Scientist: The target is PhnH, a phosphonate C-P lyase system protein: MNNPNTALQPDSVWSPLFQQRAFRALMTAFSFPGRRQPLPPCVDAKGPACIAAVLCDNEVTLADPDHLIQPDDIRRLGIGEASVENAGFIIADGSRAPSFEPALGSLAEPEQGATLIIRVASLDGTTAFPLTLRGPGIEGTQSLGLRGLHDGWLAERARWNRNFPMGVDLILVDDTQVVALPRTTQISGGGN

The starting minibinder has 91 residues: MKRREIKNVDLSDEDFKKWRKMKRKVFMAFKKFQIEAAQRPDESEEILLDLVKEVPEDMKDDLSDILKEFHEILVEDLKESMEDFLIYLGS

The predicted pose of the binder on its target:
């Protein structure tokens, strides 16, 4: 259904207004895990590149082991590059099995564990095997259906987060929406 | 205090870089808050207030409804969520 009266005009990822709106969407997604948040439409970045452009700056590092971001776009982001084991942010193709060990932070600074920006095919909620989420920011339970996330991701997330408070936080992104799965979110179904 | 909007034009490159850095710092502070609130659920309101102190005035109006709703859910469900989380970690 097309509703042009509610559609935002596409804008550059580097527009301050775009950045403000997208950051609000991301903070909302992290506050209420499993709630799908629309991203403002963008002319020059999609999916993981958009998230990285909004959350990162030159004081953090990025790894892109699946080469989802073009080298020129990495240069435009102004973000330092690091190996997957050391990067603060990791971009990955959710359709592939995870193949790396991310930084998990320390007991003193657990928030320094990696933020994983994982491209998925769809966050539309129409799937036979939805995930059930519980945890901070969730009243009761939250259902999440998605497509294009290899089964290994939730298993590895559980393993990476086994020594709370250390661990990693996930952002799932498709072409139009984001969902966050902070390390504090309990997940069942799908991969359990 | 007046709500401030980031204007689409006339931001210098230095002001925009500073603003991006502030966004990243707020994001990292929020990650830390979520971890600490799960560790110390009885102190969650105090930990949330510390997060709010780290949010620049420019962003407080933009984030205020999000933080209020998150706080209401957190306070209402915190004990149940933490008990479930501890059971989940033990599985």
């Amino acid at each position: 259904m097309n509703n042009p009266n509610t559609a935002l005009q596409p804008d550059s990822v580097w527009s301050p207004l775009f950045q403000q709106r997208a950051f609000r969407a991301l903070m909302t997604a992290f506050s209420f895990p499993g709630r799908r948040q629309p991203l403002p439409p963008c002319v020059d970045a999609k999916g993981p590149a958009c998230i990285a452009a909004v959350l990162c700056d030159n004081e953090v590092t990025l790894a892109d082991p699946d080469h989802l971001i073009q080298p020129d776009d990495i240069r435009r982001l102004g973000i330092g590059e690091a190996s997957v084991e050391n990067a603060g942010f990791i971009i990955a193709d959710g359709s592939r099995a995870p193949s790396f060990e991310p930084a998990l932070g320390s007991l003193a600074e657990p928030e320094q564990g990696a933020t994983l920006i994982i491209r998925v095919a769809s966050l539309d909620g129409t799937t036979a095997f939805p995930l059930t989420l519980r945890g901070p920011g969730i009243e009761g339970t939250q259902s999440l259906g998605l497509r294009g996330l290899h089964d290994g991701w939730l298993a590895e997330r559980a393993r990476w987060n086994r020594n709370f408070p250390m661990g990693v936080d996930l952002i799932l992104v498709d072409d139009t929406q984001v969902v966050a799965l902070p390390r504090t979110t309990q997940i069942s179904g799908g991969g359990n | 205090m007046k709500r401030r909007e980031i204007k689409n034009v006339d931001l210098s490159d230095e002001d925009f870089k500073k603003w991006r850095k502030m966004k990243r710092k707020v994001f990292m502070a929020f990650k830390k808050f979520q971890i600490e609130a799960a560790q110390r659920p009885d102190e969650s309101e105090e930990i949330l207030l510390d997060l709010v102190k780290e949010v620049p005035e420019d962003m407080k109006d933009d984030l205020s409804d999000i933080l209020k709703e998150f706080h209401e859910i957190l306070v209402e469900d915190l004990k149940e969520s933490m008990e479930d989380f501890l059971i989940y970690l033990g599985s």

Where does it sit?

Colleague: Binder helix 1 crosses a hydrophobic patch around target Phe23, Phe30 and Leu55, flanked by acidic residues. Helix 3 runs past target Arg24, Phe32 and Gly137. Every structure and binding outcome here is a computer prediction, not a measurement.

Scientist: With the starting binder as the current lead, what about isoleucine in place of Phe27 and serine in place of Ile35?

Colleague: Phe27 rests against target Phe30, Leu55 and Phe89, and Ile35 against a patch including target Pro110, Phe164 and Pro165. Predicted affinity is lower. Ile27 trades target Phe89 for Phe23, and Ser35 only grazes its patch. Either smaller side chain could cost hydrophobic packing.

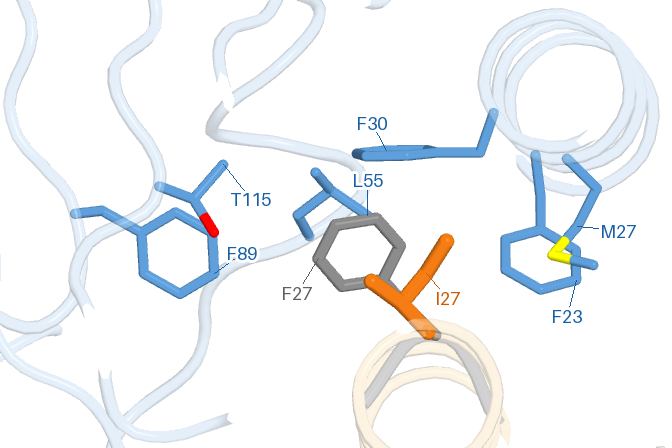
Isoleucine (orange) in place of binder Phe27 (gray), with target residues including Phe30, Leu55 and Phe89 in blue. Each close-up shows one of several predicted models, with close polar atoms joined by dashes; some don't hold up in repeat predictions, and the text doesn't count them.

Scientist: And isoleucine in place of Phe27 with serine in place of Asp62?

Colleague: Phe27 occupies that same site, while Asp62 hydrogen-bonds to target Gln20 and, through its backbone, Arg24. Again predicted affinity is lower. Ile27 misses target Phe89, and Ser62 loses both bonds. The shared isoleucine is a suspect, though neither variant isolates it.

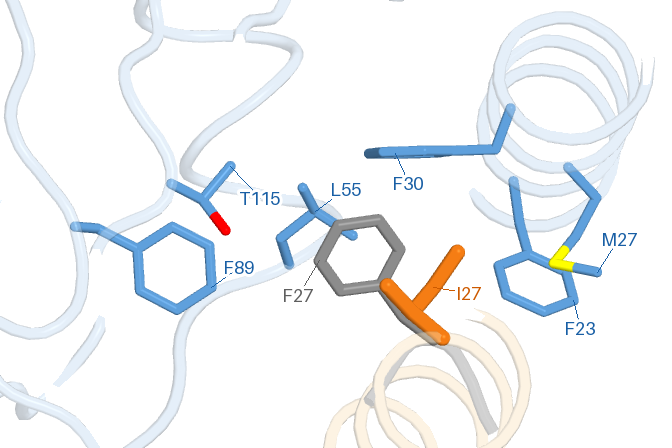
Isoleucine in place of binder Phe27, with target Phe23, Met27 and Leu55.

Scientist: What about asparagine in place of Gln34 and glutamine in place of Glu80?

Colleague: Gln34 hydrogen-bonds to the backbone of target Phe30; Glu80 has no lasting contact. Predicted affinity is about the same. Asn34 bonds to target Thr184 instead, perhaps an even exchange, and Gln80 stays free.

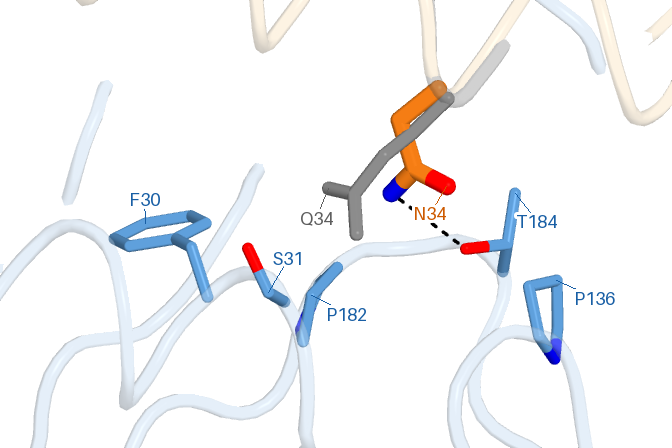
Asparagine in place of binder Gln34, with target Phe30 and Thr184.

Scientist: Leucine in place of Lys7, with asparagine in place of Ile73?

Colleague: Lys7 has no regular partner, whereas Ile73 lies against target Phe32, Gly137 and Glu139. Predicted affinity hardly moves. Asn73 only brushes target Phe32, but Leu7 reaches target Pro16 and Gln20, so a gain may offset a loss.

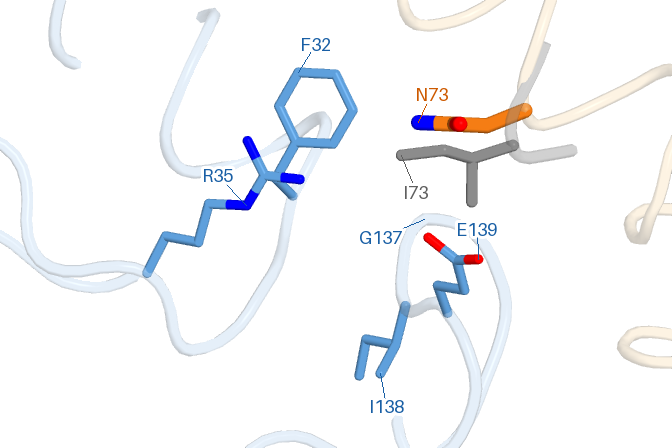
Asparagine in place of binder Ile73, with target Phe32, Gly137 and Glu139.

Scientist: How about isoleucine in place of Leu11 and glutamine in place of Arg24?

Colleague: Leu11 touches target Pro16, and binder Arg24 forms salt bridges with target Asp57 and Glu59. There is little change in predicted affinity. Ile11 keeps its contact, and Gln24 lies against target Asp57 and Val60 without the bridges, suggesting they add little net benefit.

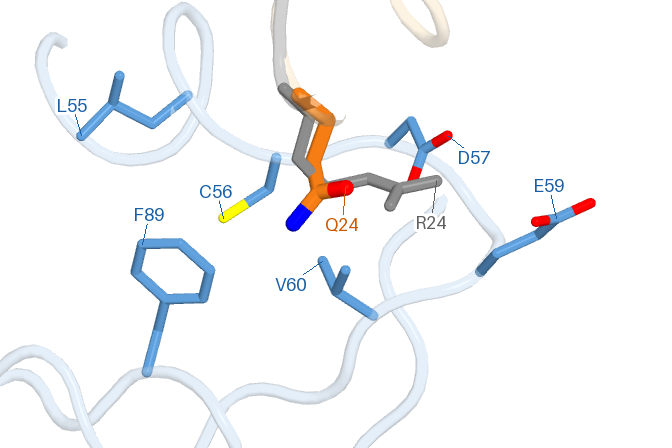
Glutamine in place of binder Arg24, with target Asp57, Glu59 and Val60.

Scientist: Leucine in place of Phe16, and glutamate in place of Gln39?

Colleague: Phe16 covers target Trp14, Pro16 and Gln19; Gln39 meets target Phe164 and Pro165. Predicted affinity stays roughly level. Leu16 retains only target Trp14, while Glu39 keeps both partners, so the ring at position 16 seems dispensable here.

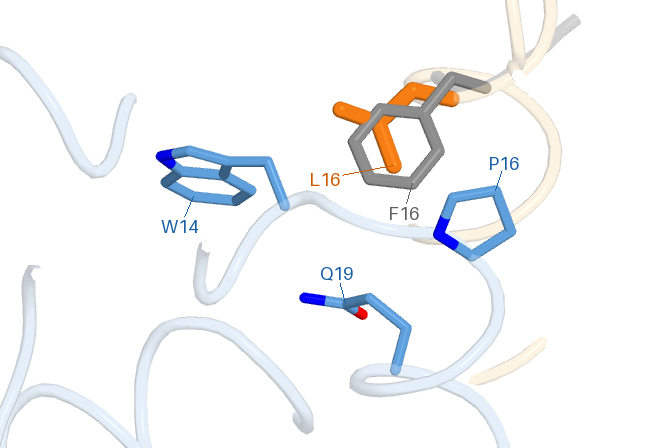
Leucine in place of binder Phe16, with target Trp14, Pro16 and Gln19.

Scientist: What of lysine in place of Phe27 and threonine in place of Lys31?

Colleague: Phe27 sits in the hydrophobic patch. Lys31 pairs with target Asp169 and hydrogen-bonds to target Thr115 and the backbones of Glu111 and Gly113. This variant has lower predicted affinity. Lys27 bonds to target Thr115, but Thr31 merely leans on target Glu111. Burying a charge, losing the polar network, or both could be responsible.

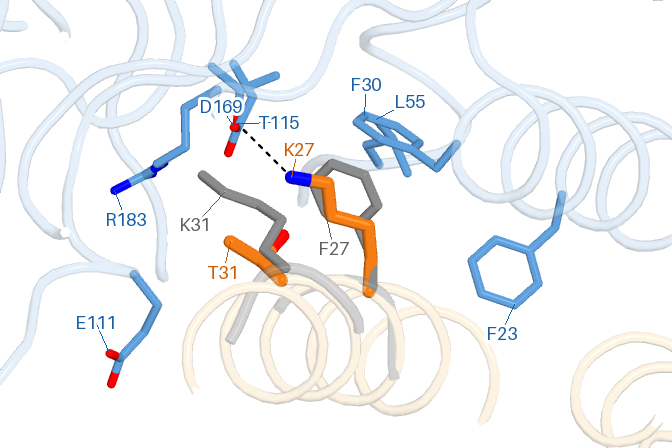
Lysine and threonine in place of binder Phe27 and Lys31, with target Phe30, Thr115 and Asp169.

Scientist: Tyrosine in place of Arg20, with arginine in place of Glu69?

Colleague: Arg20 lies on target Trp14 and bonds to the backbone of Cys56. Glu69 touches target Phe32 and pairs with Arg35. Predicted affinity comes out lower. Tyr20 makes backbone bonds but leaves target Trp14, while Arg69 loses the salt bridge and approaches target Arg24. Repulsion plausibly contributes, though either edit may matter.

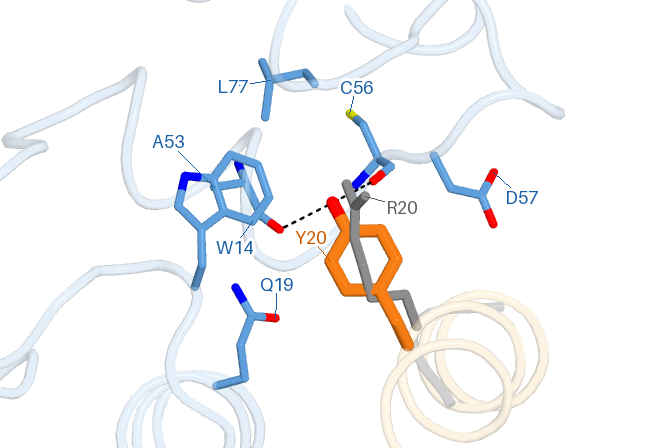
Tyrosine in place of binder Arg20, with target Trp14, Ala53 and Cys56.

Scientist: And tryptophan in place of Met28 with arginine in place of Lys32?

Colleague: Both originals touch target Glu111, and Met28 also meets target Gln112. The pair lowers predicted affinity. Trp28 exchanges target Gln112 for Phe89, and Arg32 gains a salt bridge to target Glu111. These contacts don't explain the decline.

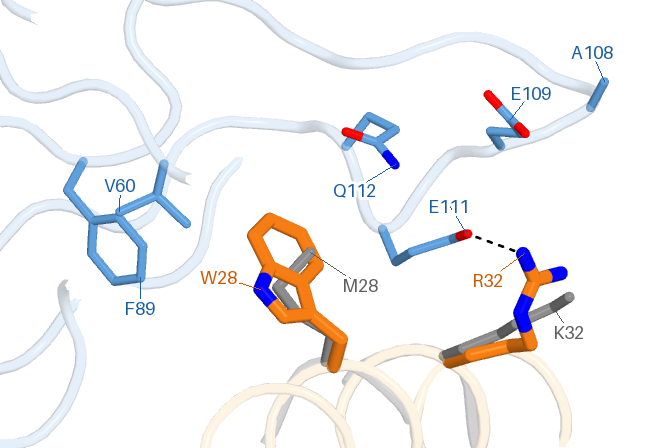
Tryptophan and arginine in place of binder Met28 and Lys32, with target Phe89, Glu111 and Gln112.

Scientist: What about lysine in place of Ser81 and asparagine in place of Gly90?

Colleague: Both are helix 3 positions without persistent target contact. Predicted affinity is higher, and this variant becomes the current lead. Neither new side chain engages the target, although binder Leu74 now meets target Pro136. An indirect effect on the helix is possible, but the cause is unclear.

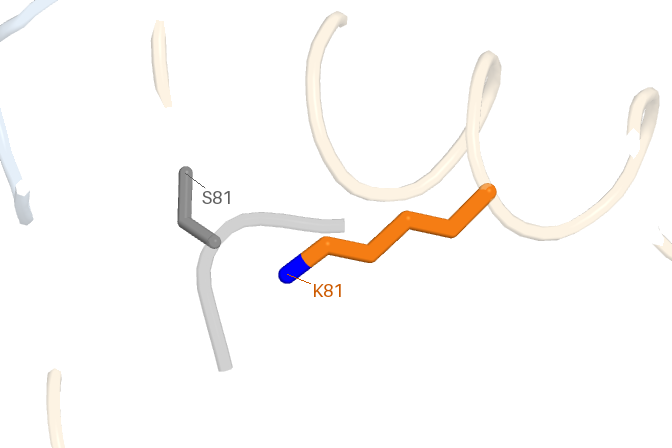
Lysine in place of binder Ser81, with the old binder overlaid on the new pose and no target residue near enough to draw.

Scientist: On that lead, isoleucine in place of Val26 and serine in place of Ala38?

Colleague: Val26 touches target Phe23, and Ala38 target Thr184. Predicted affinity is lower. Both replacements keep those partners, so the contacts offer no explanation.

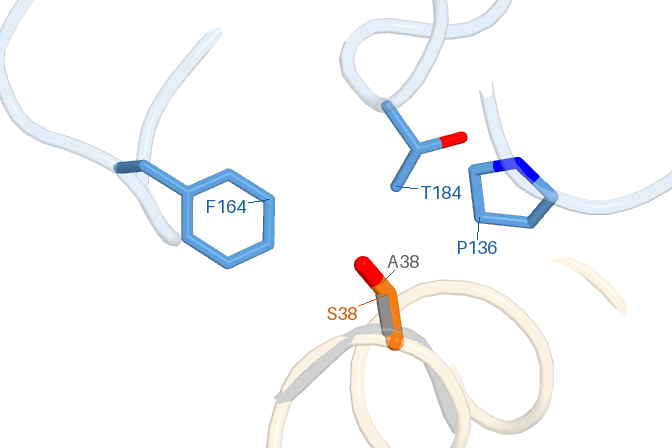
Serine in place of binder Ala38, with target Pro136, Phe164 and Thr184.

Scientist: Phenylalanine in place of both Arg4 and Met28?

Colleague: Arg4 skims target Gln20, while Met28 sits against target Glu111 and Gln112. Predicted affinity is essentially unchanged. Phe4 grazes target Pro16, and Phe28 adds target Val60 and Phe89. Extra contact apparently need not bring a benefit.

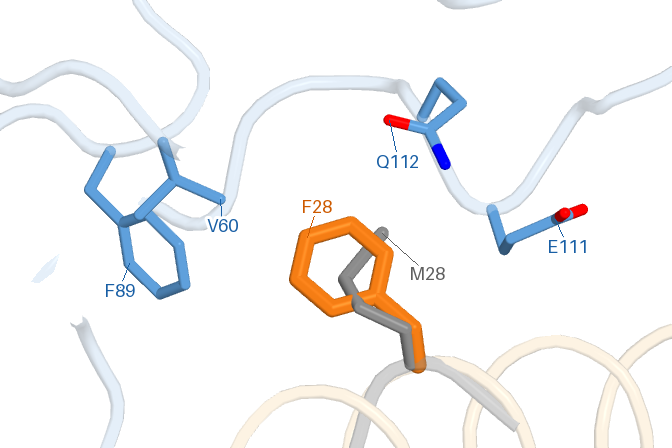
Phenylalanine in place of binder Met28, with target Val60, Phe89, Glu111 and Gln112.

Scientist: How about isoleucine in place of Glu5 and arginine in place of Lys31?

Colleague: Glu5 has no stable partner; Lys31 has its network around target Thr115 and Asp169. Predicted affinity holds about steady. Ile5 brushes target Gln20. Arg31 loses the hydrogen bonds but meets target Phe30 and keeps the bridge to Asp169, which may suffice.

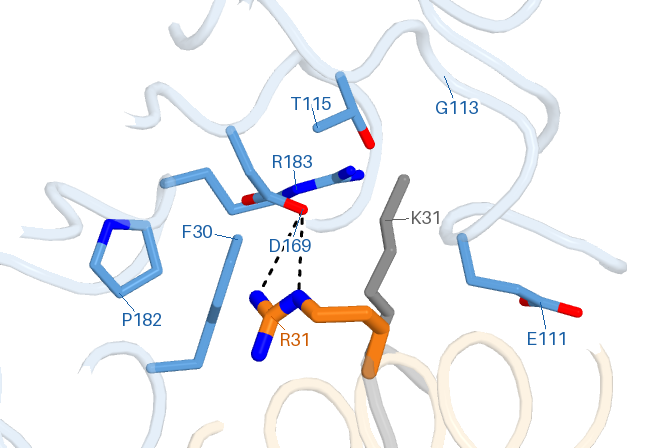
Arginine in place of binder Lys31, with target Phe30, Thr115 and Asp169.

Scientist: Tyrosine in place of Asp62, with isoleucine in place of Leu63?

Colleague: Asp62 bonds to target Gln20 and Arg24, and Leu63 rests on target Met27. The result is lower predicted affinity. Tyr62 now bonds to the backbone of target Gln20, Ile63 shifts to target Phe23, and binder Ile66 leaves target Thr28. The added bulk or altered branching may reseat helix 3.

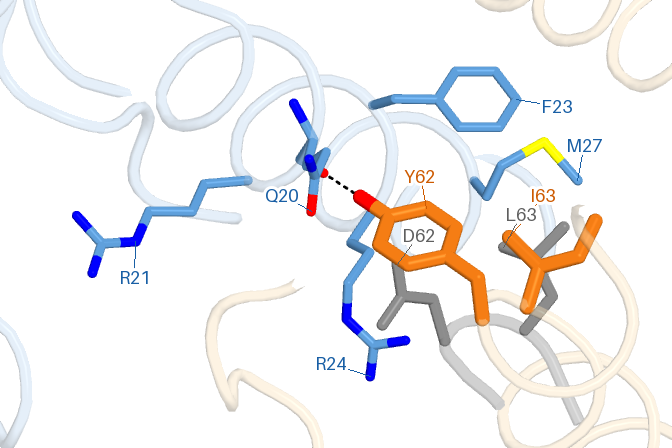
Tyrosine and isoleucine in place of binder Asp62 and Leu63, with target Gln20, Phe23, Arg24 and Met27.

Scientist: What of glutamine in place of Lys31 and methionine in place of Gln34?

Colleague: Lys31 pairs with target Asp169, and Gln34 bonds to the backbone of target Phe30. Predicted affinity is comparable to the current lead's. Gln31 hydrogen-bonds to target Thr115 and Asp169, while Met34 makes only glancing contacts. Reaching those polar partners may matter more than carrying a charge.

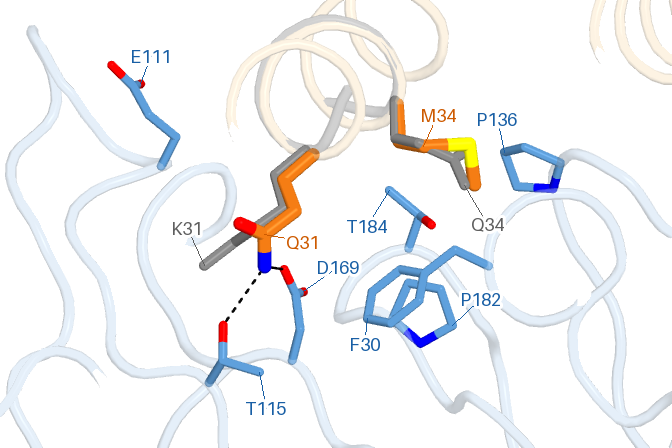
Glutamine and methionine in place of binder Lys31 and Gln34, with target Phe30, Thr115 and Asp169.

Scientist: And leucine in place of Phe16 with glutamate in place of Arg20?

Colleague: Phe16 covers target Trp14, Pro16 and Gln19. Arg20 here touches target Trp14 and Asp57 and bonds to the backbones of Cys56 and Leu77. Predicted affinity is far lower. Leu16 disengages, and Glu20 scarcely reaches target Asp57. Since Leu16 is tolerated in an earlier variant, Glu20 is the likelier cause: it cannot donate hydrogen bonds as arginine does, and it brings negative charge toward an aspartate. The edits may also compound each other.

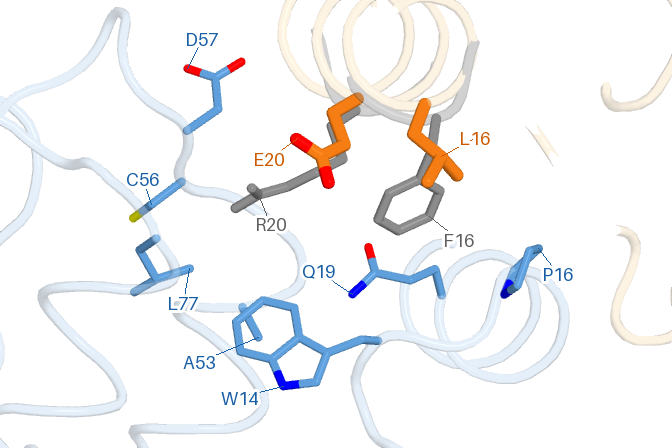
Glutamate and leucine in place of binder Arg20 and Phe16, with target Trp14, Cys56, Asp57 and Leu77.

Scientist: Tyrosine in place of Trp19, with lysine in place of Glu57?

Colleague: Trp19 lies against target Pro16, Gln19 and Gln20; binder Glu57 has no lasting contact. Predicted affinity is higher, making this the current lead. Tyr19 hydrogen-bonds to the backbone of target Gln20, and Lys57 stays free. In the binder's opening loop, Arg3 now meets target Arg24, and Glu5 touches target Leu17 and pairs with Arg21. The smaller ring may let that loop settle, though neither edit can be credited alone.

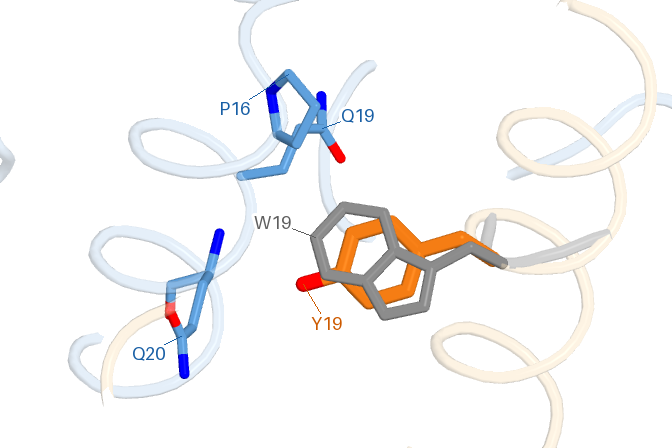
Tyrosine in place of binder Trp19, with target Pro16, Gln19 and Gln20.

Scientist: Which design is best overall?

Colleague: That one, with higher predicted affinity than the start and a confidently modelled interface. It carries Tyr19, Lys57, Lys81 and Asn90: MKRREIKNVDLSDEDFKKYRKMKRKVFMAFKKFQIEAAQRPDESEEILLDLVKEVPKDMKDDLSDILKEFHEILVEDLKEKMEDFLIYLNS

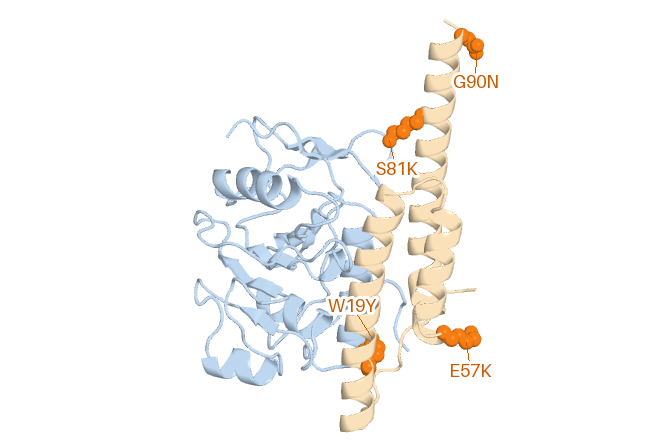
The final complex, with the target pale blue, the binder pale orange and side chains that differ from the start as orange spheres.

Scientist: So what does this target want from a binder?

Colleague: The predictions favor a hydrophobic face on helix 1, with binder Phe27 reaching target Leu55 and Phe89, and Ile35 against target Phe164 and Pro165. Beside it, they favor arginine at 20 for backbone hydrogen bonds, and a long polar side chain at 31 that reaches target Asp169, whether lysine, arginine or glutamine.

On helix 3, they favor keeping Asp62 and Leu63, an acidic residue at 69 facing target Arg35, and hydrophobic cover of target Phe32, as from binder Ile66 and Phe70. The predicted gains come in pairs, Tyr19 with Lys57 and Lys81 with Asn90, and may be partly indirect. Binder positions 24 and 34 look tolerant.

The predictions most disfavor glutamate at 20 alongside leucine at 16. They also argue against isoleucine or lysine at 27, short polar residues at 31 or 35, tryptophan at 28, arginine at 69, and Ile26 with Ser38, though each warning rests on paired edits.